The target is a bacterial HTH hxlR-type domain-containing protein.

Target sequence: MTLHRQSLILVENCPIRDVLDRLGDRWTVLVLHELAMGTLRFSEVRKRVADISPRMLAQTLRHLEQDGLVSRVVFPTVPPRVDYALTPLGESFFERVEMLAQWASEHHDEVRAARKAYVAPAANAPK

Starting binder: MAWTREEREYWRAARRVYRWYREGRPKSEVMRLLRKVKRLARRLGKRKFPYIRAKMEEVERELRR

This is the structural model for those sequences.
């Protein structure tokens, strides 16, 4: 089928894989949620995301900036203040992340129950 | 598909509550705005914005302390 061959090409340049790689970063979702609440300085984000190191936060913000999801907002103070904010693209992405979080929150117990029972259904598979 | 006008209105109002709370504005002012956020939230499905709703609940608990 032609769609299957197009899917193989898409896998090599796969948009969904790129999204999943970003979301798979331990801190990305948490940082996005804090920036969704407003423009924040580096130190403010770090304070609100428990246990994130400055190195990991800088890396996370750099990745989000590289993808166009976050921008720097520079204020002309002495010393200069640099804040981070979601771009319009970042707001769109956050919307999708929030929808996924809704699903996860609502189905958490169901998913854990299925995971716990996994081996038992294989032992009882219909013949 | 983008958020609806109501969803964006809720998000903007929630951000303002959180900002006012962070700035240390009077509890009565923050609580008044939080009540508006809760009215907006009732018009949305309860599955919308679970993390923002949790943040608003946290703010409310702190304001009542």
């Amino acid at each position: 089928m032609t769609l299957h061959r197009q899917s193989l090409i898409l896998v090599e340049n796969c948009p969904i894989r790129d999204v999943l790689d970003r979301l798979g970063d331990r801190w990305t979702v948490l940082v996005l949620h804090e920036l969704a609440m407003g423009t924040l300085r580096f130190s403010e984000v770090r304070k609100r995301v428990a246990d994130i190191s400055p190195r990991m936060l800088a890396q996370t913000l750099r990745h989000l900036e590289q993808d166009g999801l976050v921008s720097r907002v520079v204020f002309p103070t002495v010393p200069p203040r640099v804040d981070y904010a979601l771009t319009p693209l970042g707001e769109s992405f956050f919307e999708r992340v929030e929808m996924l979080a809704q699903w996860a929150s609502e189905h958490h117990d169901e998913v854990r129950a299925a995971r716990k029972a996994y081996v038992a259904p294989a032992a009882n598979a219909p013949k | 598909m983008a958020w609806t006008r109501e969803e964006r209105e809720y998000w903007r109002a929630a951000r303002r509550v959180y900002r006012w709370y962070r700035e240390g504005r009077p509890k009565s002012e923050v609580m008044r705005l939080l009540r508006k956020v809760k009215r907006l939230a009732r018009r949305l499905g309860k599955r919308k914005f679970p993390y923002i709703r949790a943040k608003m609940e946290e703010v409310e608990r702190e304001l009542r302390r």

Every structure, gain and loss described here is a computational estimate rather than a measurement.

Q: What do Met1Ser, Ile52Val and Met56Val do to the starting binder?

A: Together they are predicted to be advantageous, and this design becomes the template for further mutations. Position 1 trades a backbone hydrogen bond with target Arg96 for a hydrogen bond with Glu95. In helix 3, Val52 keeps isoleucine's packing against target Met37 and Phe94 and adds a backbone hydrogen bond to Glu98, while position 56 loses a marginal contact. No single mutation can be credited.

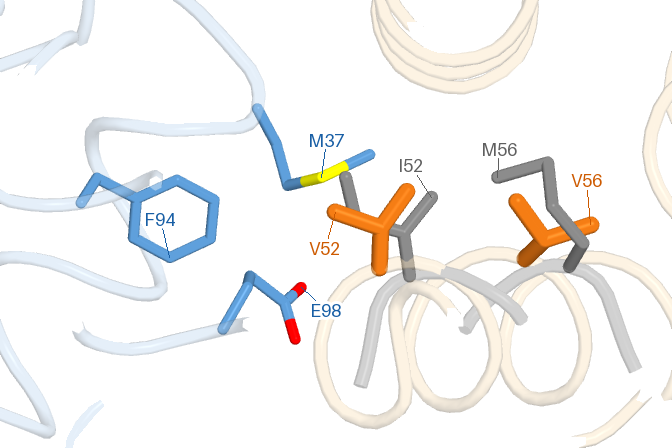
Ile52Val and Met56Val (old side chains gray, new orange) beside target Met37, Phe94 and Glu98 (blue). Each close-up shows one of several predicted models, with close polar atoms joined by dashes; the text goes by what most predictions agree on, which may be fewer bonds.

Q: How do Trp3Leu, Val17Ala and Val52Leu fare?

A: They are predicted to be damaging, so the template stays. Trp3, in the opening loop, covers target Phe94, Glu95, Glu98 and Met99, which a smaller leucine may not manage. The variant cannot be placed reliably on the target, so this is inference.

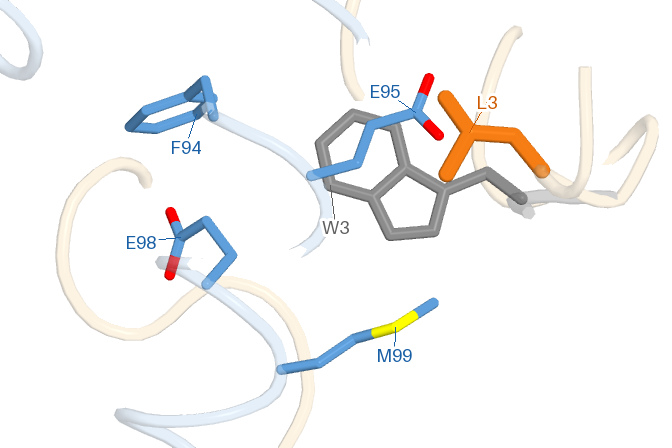
Trp3Leu overlaid on the template's pose, with target Phe94, Glu95, Glu98 and Met99.

Q: What about Arg8Glu, Val52Met and Lys55Ile?

A: This round is predicted to be very damaging and yields no dependable complex. In the template, Arg8 and Lys55 form salt bridges with target Glu95 and Glu34, respectively. Neither replacement supplies the positive charge those pairings need.

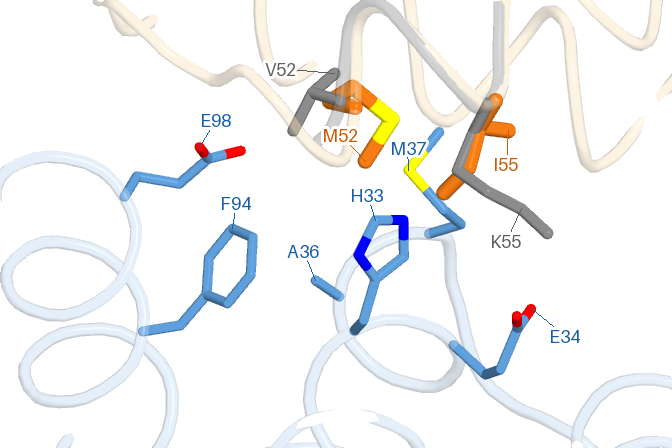
Lys55Ile and Val52Met overlaid on the template's pose, near target Glu34, Met37 and Phe94.

Q: What follows from Trp3Gln, Ala14Met and Phe49Arg?

A: The prediction is strongly damaging, with the binder's placement uncertain. Ala14 and Phe49 only graze the target, so losing Trp3's broad ring is a plausible contributor, though its effect is not isolated.

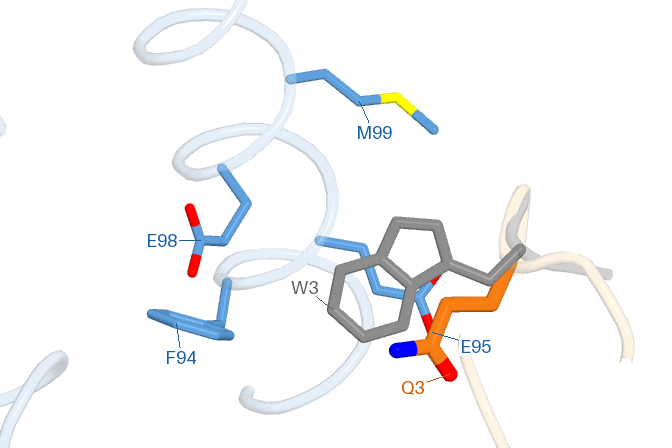
Trp3Gln overlaid on the template's pose, with target Phe94, Glu95, Glu98 and Met99.

Q: What does Arg15Phe do alone?

A: It is predicted to be very damaging. From helix 1, Arg15 hydrogen-bonds to the backbone of target Ala36, lies against Met37 and forms a salt bridge with Glu91. Phenylalanine can make neither polar interaction, which may explain why no convincing complex emerges.

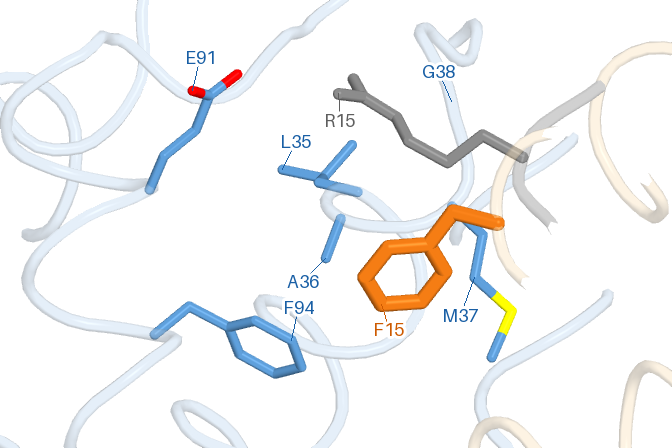
Arg15Phe beside target Ala36, Met37 and Glu91.

Q: And Ala14Met by itself?

A: This mutation is predicted to be damaging. Ala14, in helix 1, just brushes target Met37, perhaps leaving little room for a longer side chain. The variant's structure is too uncertain to confirm crowding.

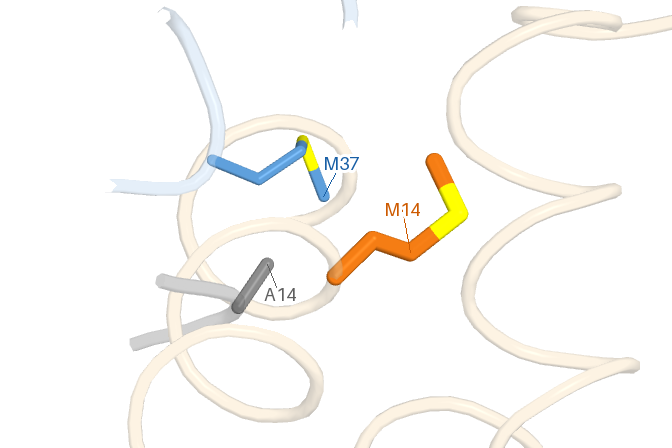
Ala14Met beside target Met37.

Q: What happens with Tyr51Leu?

A: Leucine is predicted to be advantageous and enters the template. In helix 3, tyrosine rests against target His33, Glu98 and Ala101, with a backbone hydrogen bond to Glu98. Leucine keeps these, reaches target Phe94 and Val97, and adds a backbone hydrogen bond to His33. Its compact, nonpolar side chain seems to settle better into this largely hydrophobic patch.

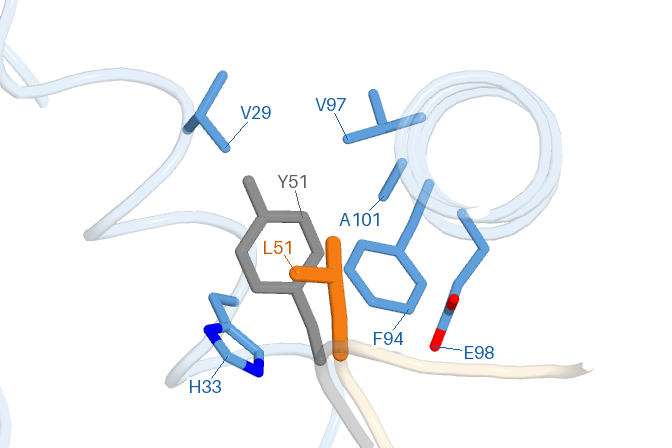
Tyr51Leu among target His33, Phe94, Val97, Glu98 and Ala101.

Q: Where do Arg22Lys, Leu51Pro and Glu58Asp lead?

A: They are predicted to be severely damaging, leaving no trustworthy placement. Proline lacks a backbone amide hydrogen and would probably disturb Leu51's hydrogen bonding and packing. Shortening Glu58 may also strain its salt bridge with target Arg48.

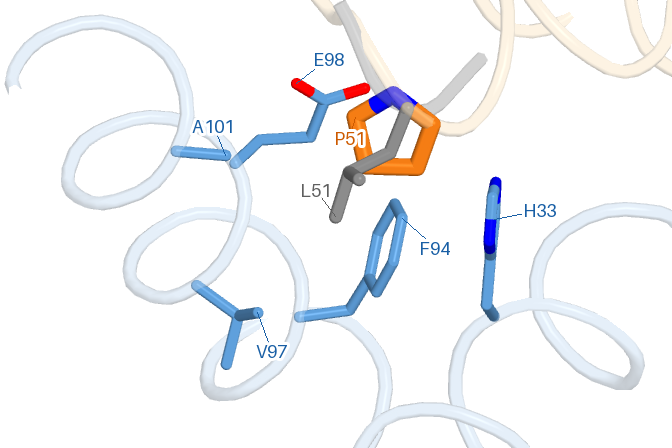
Leu51Pro overlaid on the template's pose, among target His33, Phe94 and Glu98.

Q: How does the template respond to Ser1Met, Trp3Leu and Lys48Thr?

A: These loop mutations are predicted to be very damaging. Position 1 loses its hydrogen bond to target Glu95, position 3 its packing against target Glu98, and position 48 its contact with target Gln102. Binder Ala2 and Trp11 also lose hydrogen bonds, suggesting a wider loosening.

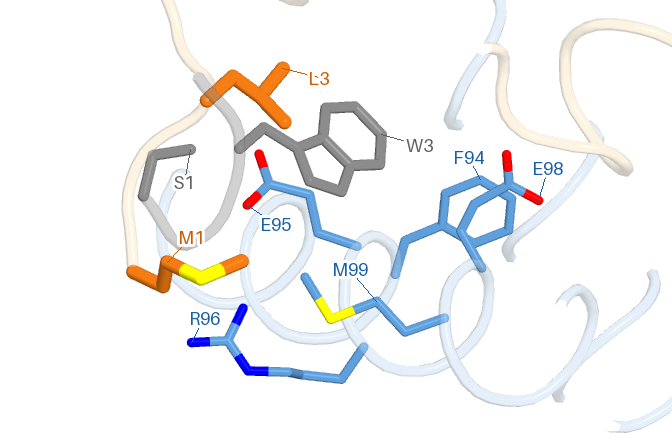
Trp3Leu and Ser1Met near target Glu95, Arg96, Glu98 and Met99.

Q: What of Arg15Ala, Arg22Pro and Val52Ser?

A: A strongly damaging effect is predicted, without a reliable complex. Each could contribute: alanine removes Arg15's polar contacts, proline may distort helix 1, and serine offers little nonpolar surface to target Met37 and Phe94.

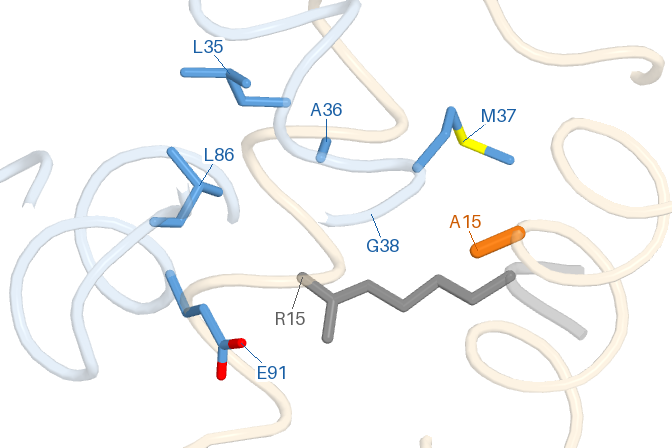
Arg15Ala overlaid on the template's pose, near target Ala36, Met37 and Glu91.

Q: How do Arg15Tyr, Tyr18Val and Lys55Leu compare with the template?

A: They are predicted to be highly damaging. The new contacts are uncertain, but neutral residues at 15 and 55 cannot keep the salt bridges to target Glu91 and Glu34. Nor can valine reproduce Tyr18's hydrogen bond to target Arg48.

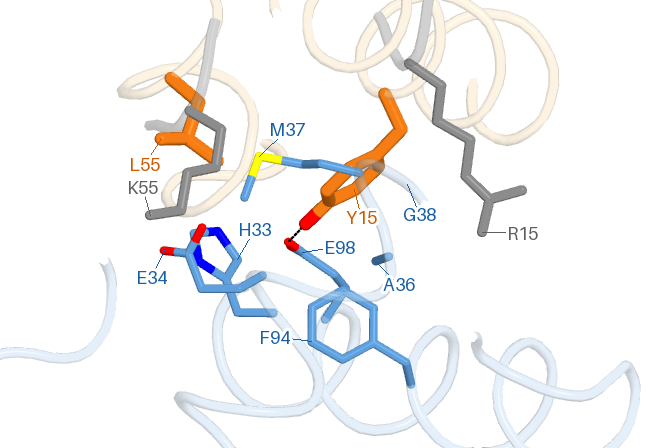
Arg15Tyr and Lys55Leu near target His33, Glu34, Ala36 and Met37.

Q: What does Val52Phe do alone?

A: It is predicted to be very damaging, and the binder finds no clear position. Valine sits against target Met37 and Phe94, where an aromatic ring may be too bulky despite being suitably hydrophobic.

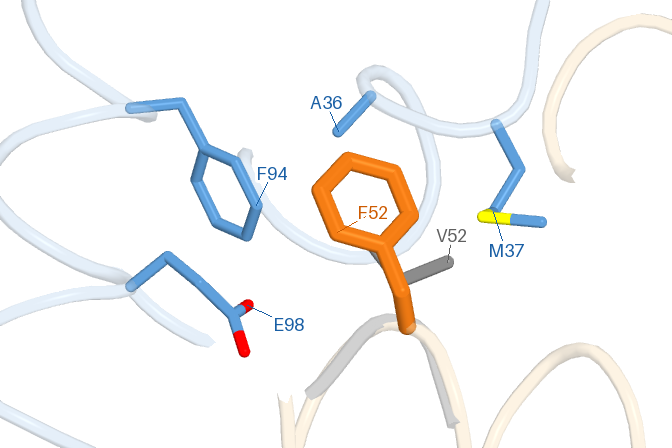
Val52Phe beside target Ala36, Met37, Phe94 and Glu98.

Q: What comes of Tyr21Phe, Arg22Ile and Arg47Glu?

A: This round is predicted to be strongly advantageous, and all three mutations join the template. In helix 1, Arg22 has a hydrogen bond to target Thr39's backbone and a salt bridge with Glu44, but lies near the target's positive Arg81. Ile22 removes that likely repulsion and packs against target Glu44 and Arg48, while binder Arg19 takes over both polar interactions.

Phe21 only skims target Arg48. In the loop, Glu47 loses arginine's hydrogen bond to target Ser105's backbone and brings a like charge near Glu106, so the set may succeed despite it.

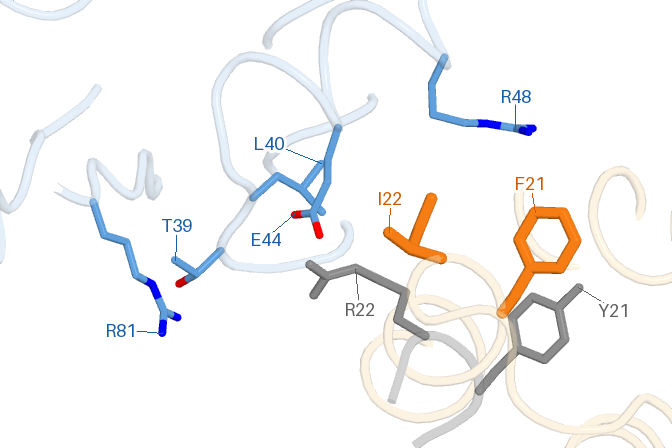
Arg22Ile and Tyr21Phe near target Thr39, Glu44, Arg48 and Arg81.

Q: What is the effect of Trp3Leu, Arg15Lys and Val30Ile?

A: The combination is predicted to be very damaging. Lys15 still touches target Met37 but loses Ala36, Gly38 and Glu91. Leu3 scarcely reaches target Glu95, and binder Trp11 lets go of target Ala36 and Glu91. Position 30, in helix 2, has no lasting target contact either way.

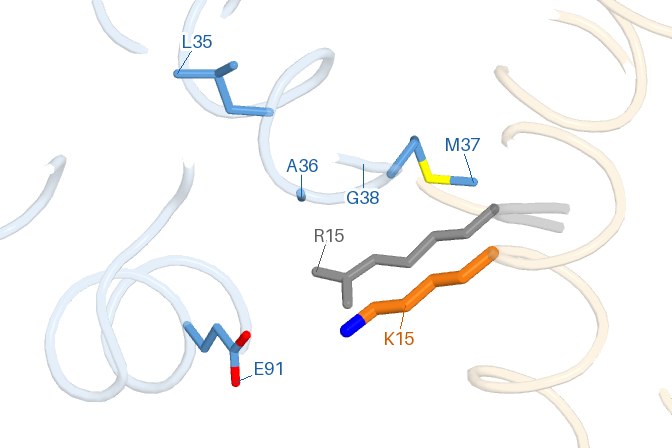
Arg15Lys beside target Ala36, Met37, Gly38 and Glu91.

Q: Suppose Arg15Lys comes with Val52Phe and Val56Met?

A: The predicted effect is strongly damaging. Lys15 keeps the salt bridge to target Glu91 here but lacks the hydrogen bond to Ala36, hinting that charge is only part of arginine's role. Phe52 loses the backbone hydrogen bond to target Glu98, and Met56 adds only a glancing contact.

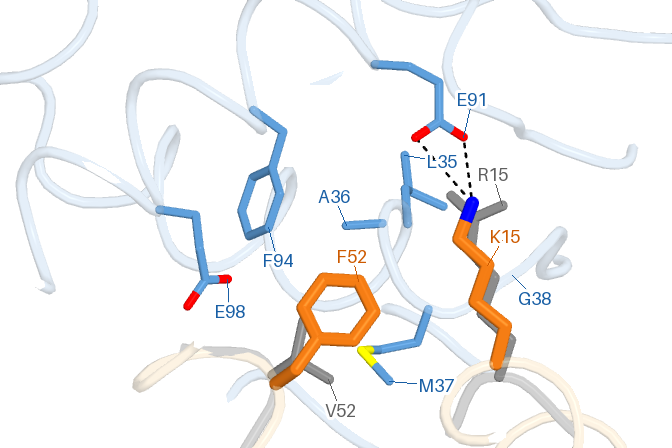
Arg15Lys and Val52Phe near target Ala36, Met37, Glu91 and Glu98.

Q: And Tyr10Phe with Arg15Lys and Val52Phe?

A: These too are predicted to be very damaging. Position 10 stays off the interface, and the bonds to target Glu91 and Glu98 survive. However, binder positions 11 and 15 again lose their hydrogen bonds to target Ala36, a loss shared by every Lys15 variant.

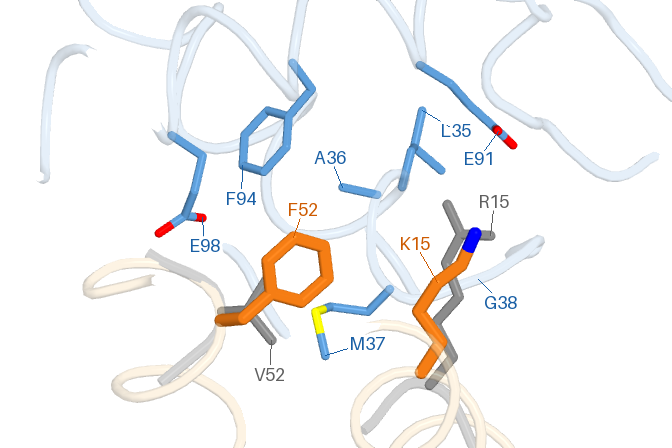
Val52Phe and Arg15Lys near target Ala36, Glu91, Phe94 and Glu98.

Q: What does Val52Phe alone do in this template?

A: Even with Arg15 intact, it is predicted to be severely damaging. Phe52 retains valine's contacts, but binder Trp11 loses target Ala36 and binder Trp3 loses target Glu98. The larger ring may shift the binder, so that the cost appears elsewhere. It also means lysine cannot take sole blame for the previous two rounds.

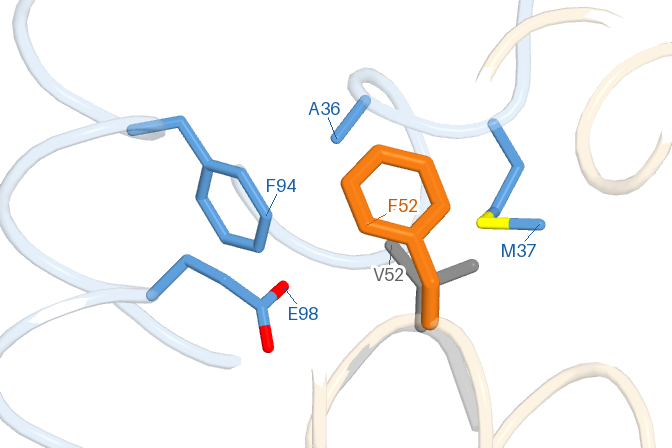
Val52Phe beside target Ala36, Met37, Phe94 and Glu98.

Q: How do Ala2Lys, Phe21Ile and Leu51Tyr turn out?

A: They are predicted to be highly damaging, with no dependable arrangement. Restoring tyrosine probably forfeits Leu51's packing against target Phe94 and Val97, consistent with the earlier single mutation, although the other changes may contribute.

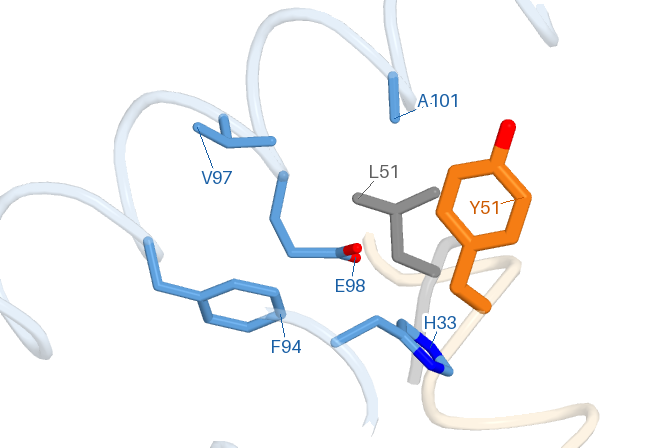
Leu51Tyr among target His33, Phe94, Val97, Glu98 and Ala101.

Q: What about Arg15Glu, Glu47Asp and Phe49Ile?

A: The trio is predicted to be very damaging. Its placement is unresolved, but Glu15 would put a negative charge where arginine pairs with target Glu91. Replacing Phe49 could also weaken the loop's packing against target Glu98.

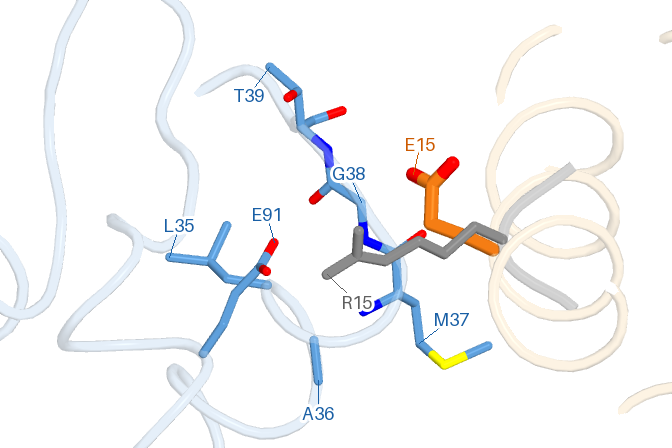
Arg15Glu overlaid on the template's pose, near target Ala36, Met37 and Glu91.

The best design carries Met1Ser, Tyr21Phe, Arg22Ile, Arg47Glu, Tyr51Leu, Ile52Val and Met56Val, together predicted to be strongly advantageous over the start.

Final binder: SAWTREEREYWRAARRVYRWFIEGRPKSEVMRLLRKVKRLARRLGKEKFPLVRAKVEEVERELRR

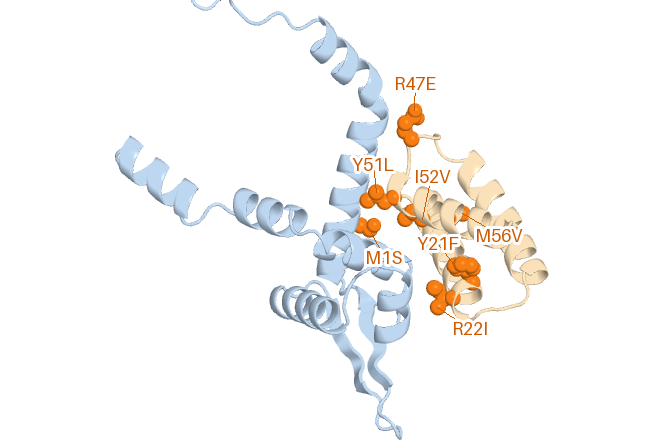
The final complex, with the target pale blue, the binder pale orange and mutated side chains as orange spheres.

For this target, the predictions favor modestly sized nonpolar side chains in helix 3: Leu51 against target His33, Phe94, Val97 and Ala101, and Val52 against target Met37 and Phe94. In helix 1 they favor a small Ala14 and an Arg15 that pairs with target Glu91 and, like binder Trp11, hydrogen-bonds to target Ala36's backbone. Single mutations support the choices at 14, 15, 51 and 52.

Less directly, combined mutations favor Trp3 over target Glu95 and Glu98, Tyr18 and Lys55 beside target Glu34 and Met37, and a nonpolar Ile22, with binder Arg19 pairing with target Glu44. The predictions argue against extra bulk at 14 or 52, tyrosine or proline at 51, shrinking Trp3, and replacing Arg15, possibly even with lysine.